# A nanobody interface with TusB

The target was the sulfurtransferase complex subunit TusB from Nitrincola.

Target sequence: MTTLHTLNQAPSNVNLMQSCVGSLQPDDTLLLIEDGVYWLLNTHRAKLPAALKIKALRLDAQARGLTPLVSEVDLIEMDEFINLSVLHNKIVSWF

Starting nanobody, numbered sequentially along the chain: DVQLVESGGGLVQPGGSLRLSCAASESILAGEIMAWYRQGPGEQRELVAVIVTPRIIWYADSVKGRFTISRDNAKNMVYLLMSNLRPEDTAVYYCNRLNGGPWGQGTQVTVSS

In silico complex, binder last:
Amino acid sequence: MTTLHTLNQAPSNVNLMQSCVGSLQPDDTLLLIEDGVYWLLNTHRAKLPAALKIKALRLDAQARGLTPLVSEVDLIEMDEFINLSVLHNKIVSWF
Amino acid sequence: DVQLVESGGGLVQPGGSLRLSCAASESILAGEIMAWYRQGPGEQRELVAVIVTPRIIWYADSVKGRFTISRDNAKNMVYLLMSNLRPEDTAVYYCNRLNGGPWGQGTQVTVSS
């Protein structure tokens, strides 16, 4: 059983991310949405497990001016989000 | 747990419109991802539309440009405005959290000439 986790809050809410990471199982994916995309900035990403499978919605990164500051391979479109939701057994929203 | 009740279905002619409603028994949390699904006769349930926020929305190709999903968190409501309906849109429509359960009764939409 695999879970797609979504998280929508910026690094100012450290406890939310800590709870999320503590619940991750192998082959789980973390998708950052809204202000959660700030976690991909180098200083914040360094606080997370290096092997964490992490993605972010391009729309949210673009709206916040983050596109030139984060890895392109981590950015996905809505169609890929839906594909991820199908590939995982359940979704858990962290907010 | 949230209980979801679908309504607004009915019989319409091709090209017609319907607005489906999904009432939650409890507050729909702002962070929850809501969806509409449909199941036609003898078909598997298929995902039709997804709403994360008013700016983060997805539609299946078969309904793009004809259907509009929306939510009103203050009223604990999710909506599906269906326009230019076709016979192939005939189905029982369900709302749920994305990849959620359990399912409500749904609301029947029948498009017939």

All structures and binding outcomes here are computed predictions, with no affinity measurements behind them.

## Around the target's F81 and I91

The first candidate combined G31H in the binder's CDR1 with L98F in CDR3. G31 had made a backbone hydrogen bond to the target's S93, while L98 lay against F81, S85 and I91. The candidate was expected to be a much weaker binder than the starting design, which remained the current lead. H31 added contact with F95 and F98 with I82, but the binder's I33 lost the target's F81, possibly through crowding.

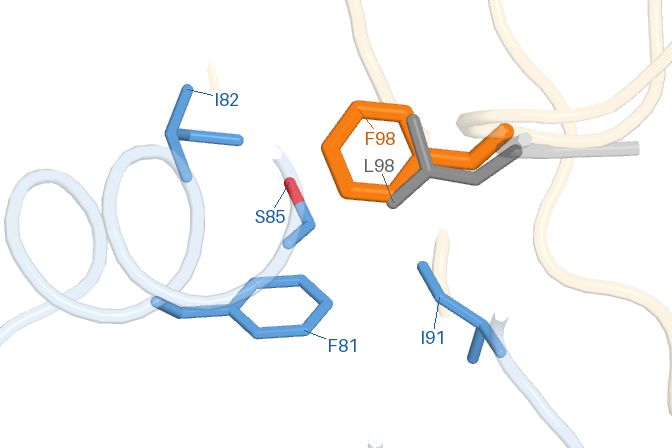
L98F beside the target's F81, I82, S85 and I91, with the old side chain gray, the new one orange and target residues blue. Only one of the repeated predictions is pictured each time, with dashes for its possible hydrogen bonds; the description keeps to bonds found in a majority of the models.

Next came L29W and N99D. L29 had touched the target's F95, and N99 had contacted I91 and hydrogen-bonded to the S85 backbone. Together the replacements were expected to reduce affinity. W29 found no stable partner, while D99 exchanged the S85 bond for one to the I91 backbone and touched K90, apparently too little compensation.

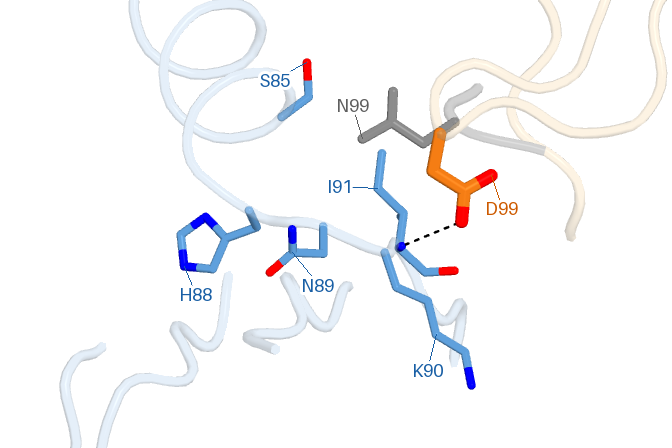
N99D near the target's S85, K90 and I91.

I33W and T53R changed binder residues resting on the target's F81 and E34, respectively. A large reduction in affinity was expected. W33 reached more target residues and R53 formed a salt bridge with E34, but the binder's L47, L98 and N99 each lost a contact. The added bulk may have shifted the interface.

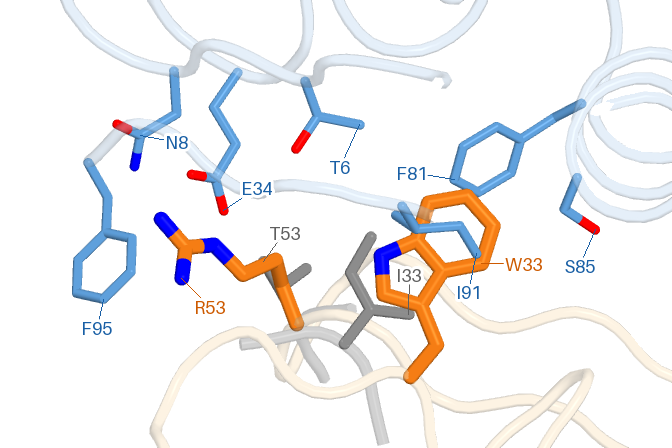
I33W and T53R with the target's T6, E34, F81, S85 and I91.

I33V and L98Y altered two binder residues that shared the target's F81. This candidate was expected to be a far weaker binder. It had no reliably modelled binding position, leaving the responsible replacement unclear.

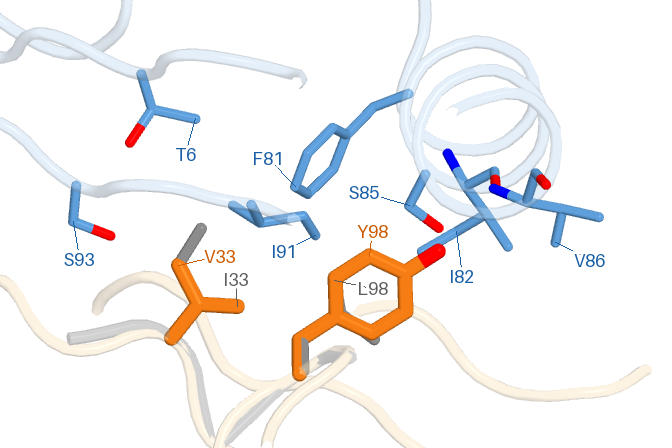
L98Y and I33V, superimposed on the earlier pose, near the target's T6, F81, S85 and I91.

L98F returned alongside L29I, changing the binder's contacts with the target's F81, S85 and I91 and with F95. The pair was expected to reduce affinity sharply. The complex was too uncertain to interpret, and phenylalanine had still not been tested alone.

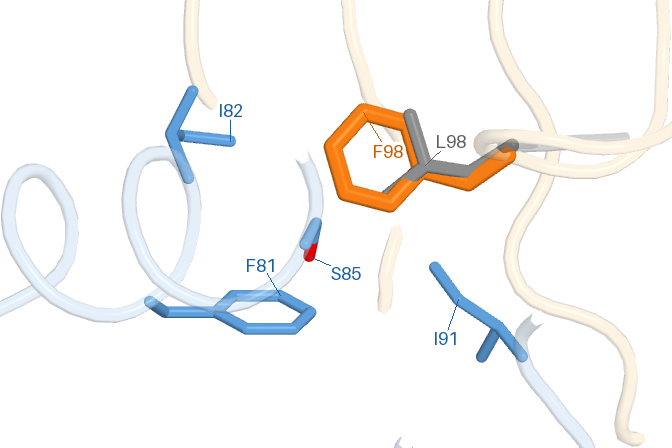
L98F beside the target's F81, I82, S85 and I91.

## From the target's D60 to its C-terminal end

I56N changed a CDR2 residue lying on the target's L57 and M78, and N99R changed the binder's link to S85 and I91. This candidate was expected to be a stronger binder and became the current lead. N56 kept both contacts and added a hydrogen bond to D60. R99 bonded to the backbone at S85, H88 and N89, as suits a long side chain rich in hydrogen-bond donors. Either gain could have outweighed the loss of G31's bond to S93.

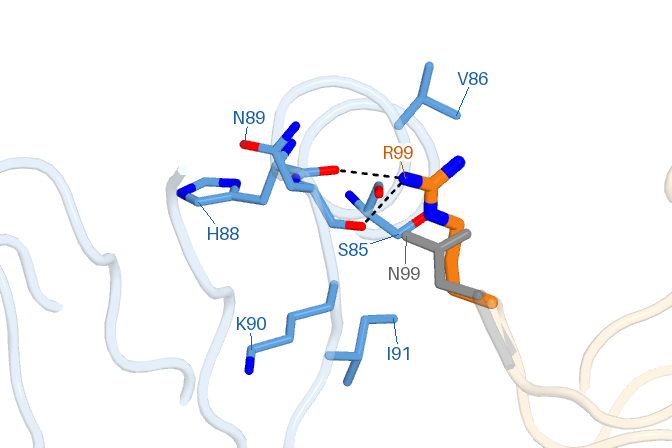
N99R with the target's S85, H88, N89 and I91.

The binder's L29 now lacked a consistent contact, whereas W58 covered the target's M78, D79 and I82 and hydrogen-bonded to D79. Introducing L29F and W58Y was expected to give a much weaker binder. No dependable pose emerged; tyrosine may have covered that helical surface poorly.

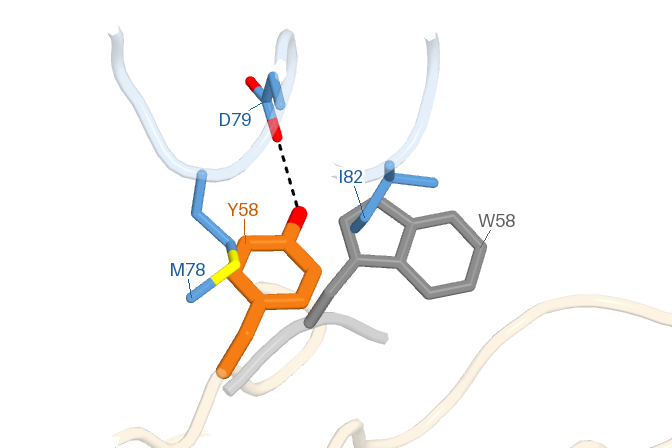
W58Y against the target's M78, D79 and I82.

G31S stood alone, replacing a glycine that only grazed the target's S93 and F95. It was expected to reduce affinity. Serine touched F95, but the binder's I33 lost a recently acquired contact with the target's T6. The loop may have needed glycine's small size or backbone freedom.

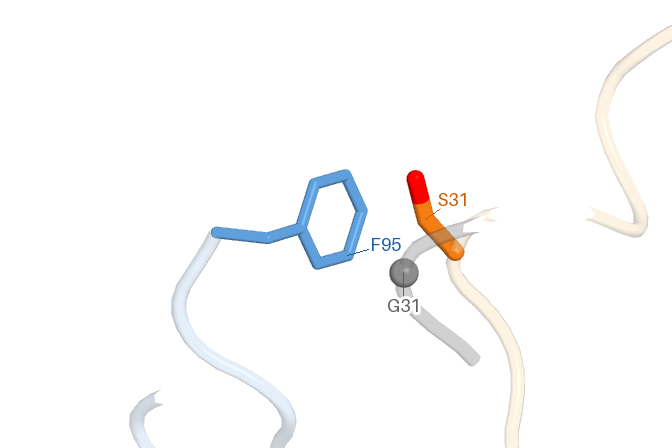
G31S beside the target's F95.

L98I and R99S changed the CDR3 pair spanning the target's F81, S85, H88, N89 and I91. Affinity was expected to stay about the same, and the current lead was kept. I98 retained F81 and I91, and S99 touched only I91. The contacts did not explain this tolerance, which cautioned against crediting arginine for the earlier gain.

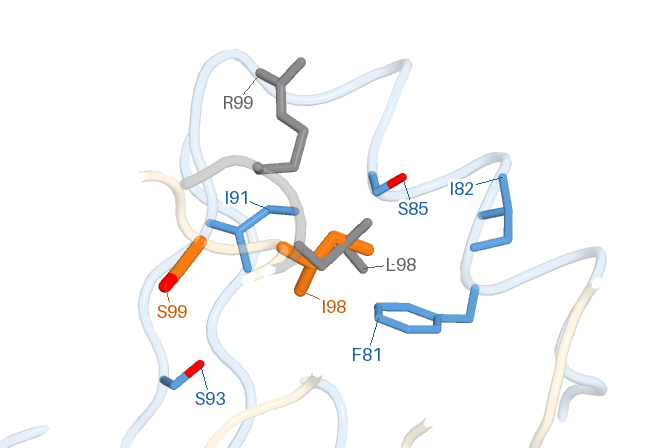
R99S and L98I near the target's F81, S85 and I91, with the old binder superimposed on the new pose.

In CDR2, V50T replaced a contact with the target's I82, and R55T replaced an arginine that brushed L59. Affinity was expected to fall steeply. The binder could not be placed with confidence, though a hydroxyl facing nonpolar I82 was one plausible cost.

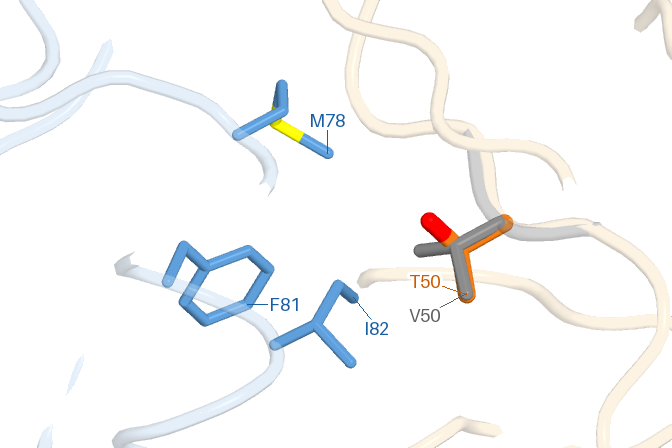
V50T, superimposed on the earlier pose, near the target's M78, F81 and I82.

G31D and I57F altered binder residues with only marginal contacts, to the target's S93 and F95 and to M78. A weaker binder was expected. F57 stayed peripheral, while D31 touched F95 and the target's T6 contact disappeared. The resemblance to G31S suggested the same difficulty in CDR1.

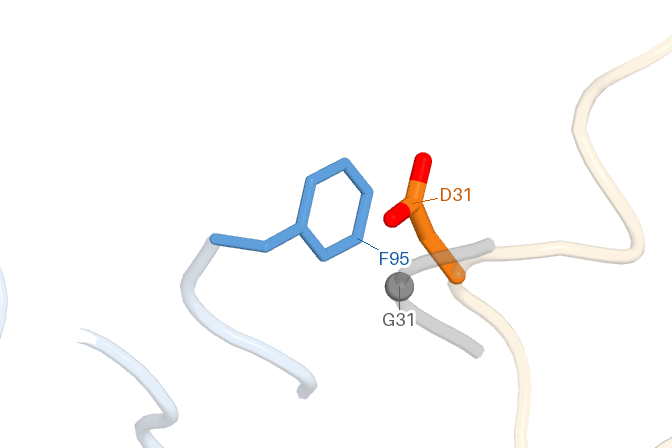
G31D beside the target's F95.

V52M and N56H followed. The binder's V52 had nestled among the target's I33, M78 and F81, while N56 touched L57 and M78 and bonded to D60. The replacements were expected to reduce affinity. H56 kept the D60 bond but traded L57 for L59, and M52 retained only the target's I33. Contacts with T6 and E34 also vanished, suggesting that the larger side chains fitted poorly.

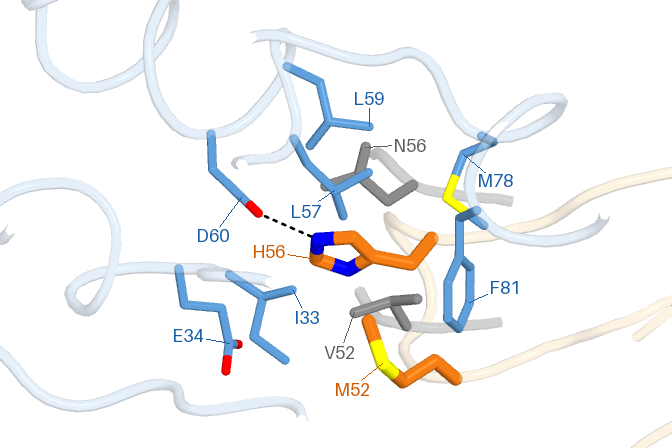
N56H and V52M among the target's I33, L57, L59, D60, M78 and F81.

## The target's S85 helix and neighboring strands

L98V shortened the binder side chain resting on the target's F81, S85 and I91. This replacement alone was expected to reduce affinity greatly. No trustworthy pose was available, but valine may have been too short to span the patch.

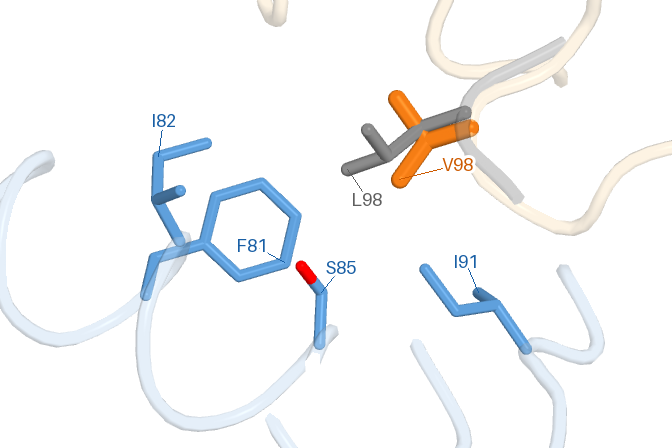
L98V, superimposed on the earlier pose, beside the target's F81, I82, S85 and I91.

Another candidate paired L98Y, at that same patch, with A30G, at a CDR1 position lacking a regular target contact. It was expected to enhance affinity, and both replacements entered the current lead. Y98 kept leucine's contacts, added the target's I82 and hydrogen-bonded to S85, while G30 came just within reach of N8 and E34. Tyrosine's ring and hydroxyl seemed suited to this mixed surface, but its earlier result with I33V suggested that context mattered.

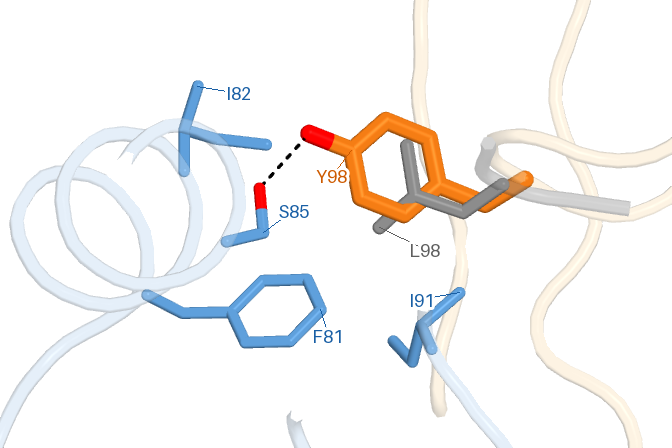
L98Y with the target's F81, I82, S85 and I91.

I33T and R99Y changed the binder's contact with the target's F81 and its backbone bonds to S85, H88 and N89. The result was expected to be a far weaker binder. Its placement was uncertain, although threonine, like valine earlier, may have left F81 poorly covered.

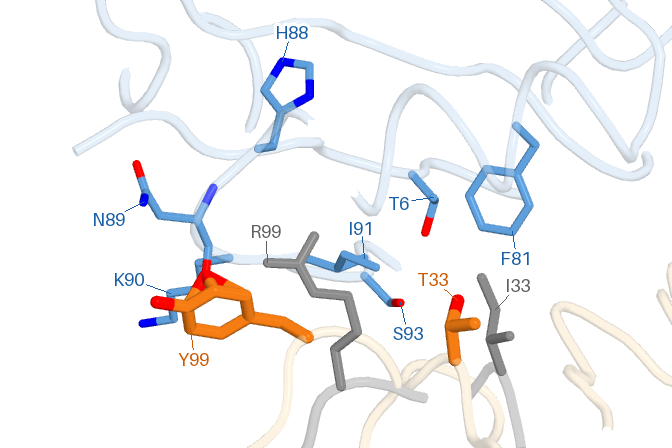
R99Y and I33T near the target's F81, H88, N89 and I91.

G31A and I57D replaced binder residues that skimmed the target's N8, S93 and F95, and M78, respectively. A large loss of affinity was expected. Neither new residue held a lasting contact. Such small contact changes hardly explained the outcome, though restricted loop flexibility may have contributed.

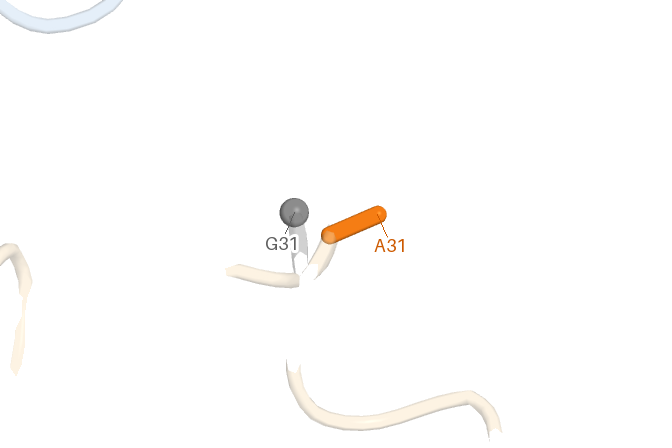
G31A, with the old binder superimposed on the new pose and no target residue close enough to draw.

## CDR2 and the target's acidic residues

T53N changed only the binder threonine resting on the target's E34. It was expected to enhance affinity and joined the current lead. N53 hydrogen-bonded to both E34 and D60, probably because its amide could reach two carboxylates with little added bulk. The binder also gained a backbone bond from G30 to the target's N8, and contacts from I33 to T6 and V50 to M78.

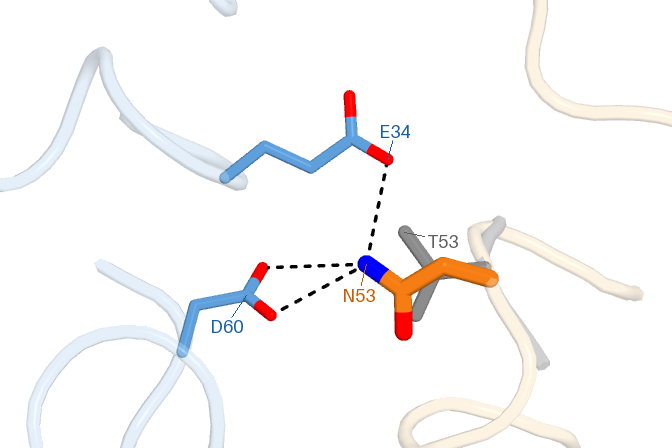
T53N with the target's E34 and D60.

N56T and W58Y changed the binder residues that bonded to the target's D60 and D79 and shared M78. This candidate was expected to be a much weaker binder. Without a credible pose the cause remained open, although both candidates carrying W58Y had now fared badly.

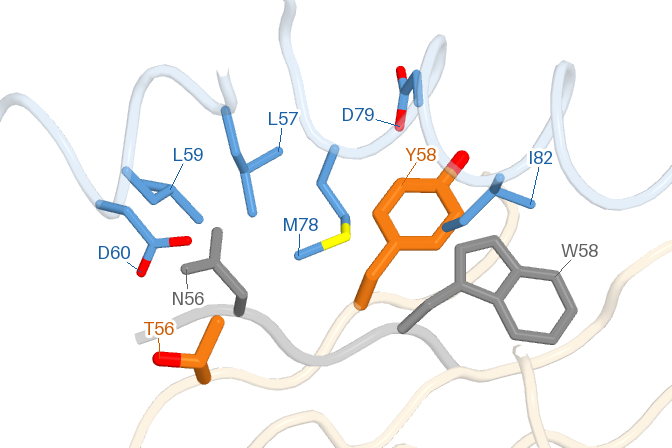
W58Y and N56T near the target's L57, D60, M78, D79 and I82.

## The whole interface

The best design carried A30G, T53N, I56N, L98Y and N99R. It had a confidently modelled interface and was expected to be a much stronger binder than the starting nanobody.

Final sequence: DVQLVESGGGLVQPGGSLRLSCAASESILGGEIMAWYRQGPGEQRELVAVIVNPRNIWYADSVKGRFTISRDNAKNMVYLLMSNLRPEDTAVYYCNRYRGGPWGQGTQVTVSS

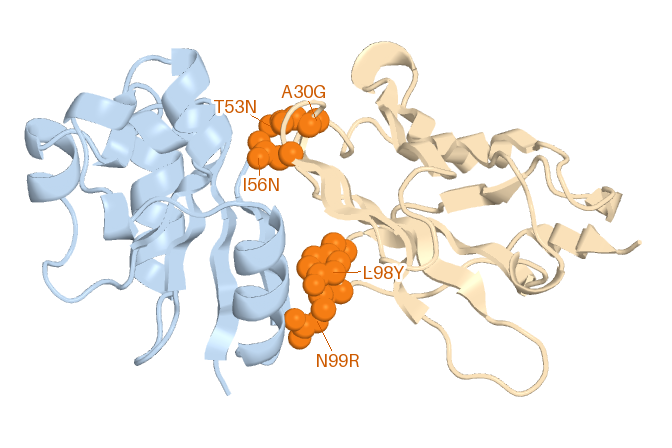
The final complex, with the target pale blue, the binder pale orange and side chains that differ from the start as orange spheres.

The predictions favored nonpolar coverage of the target's L57, M78, F81, I82 and I91, supplied mainly by the binder's I33, V50, V52, W58 and Y98. Around that surface they favored hydrogen-bond donors: N53 and N56 for the target's E34 and D60, W58 for D79, and Y98 for S85. The binder's R55 added a salt bridge to D60, though it lay near the like-charged R64. R99 bound the target's backbone, but appeared replaceable by serine when paired with L98I.

The clearest things to avoid were valine at binder position 98 and a side chain at 31, where serine alone reduced predicted affinity. The predictions also favored leaving the binder's I33, V50, V52 and W58 intact, although that evidence came only from paired replacements.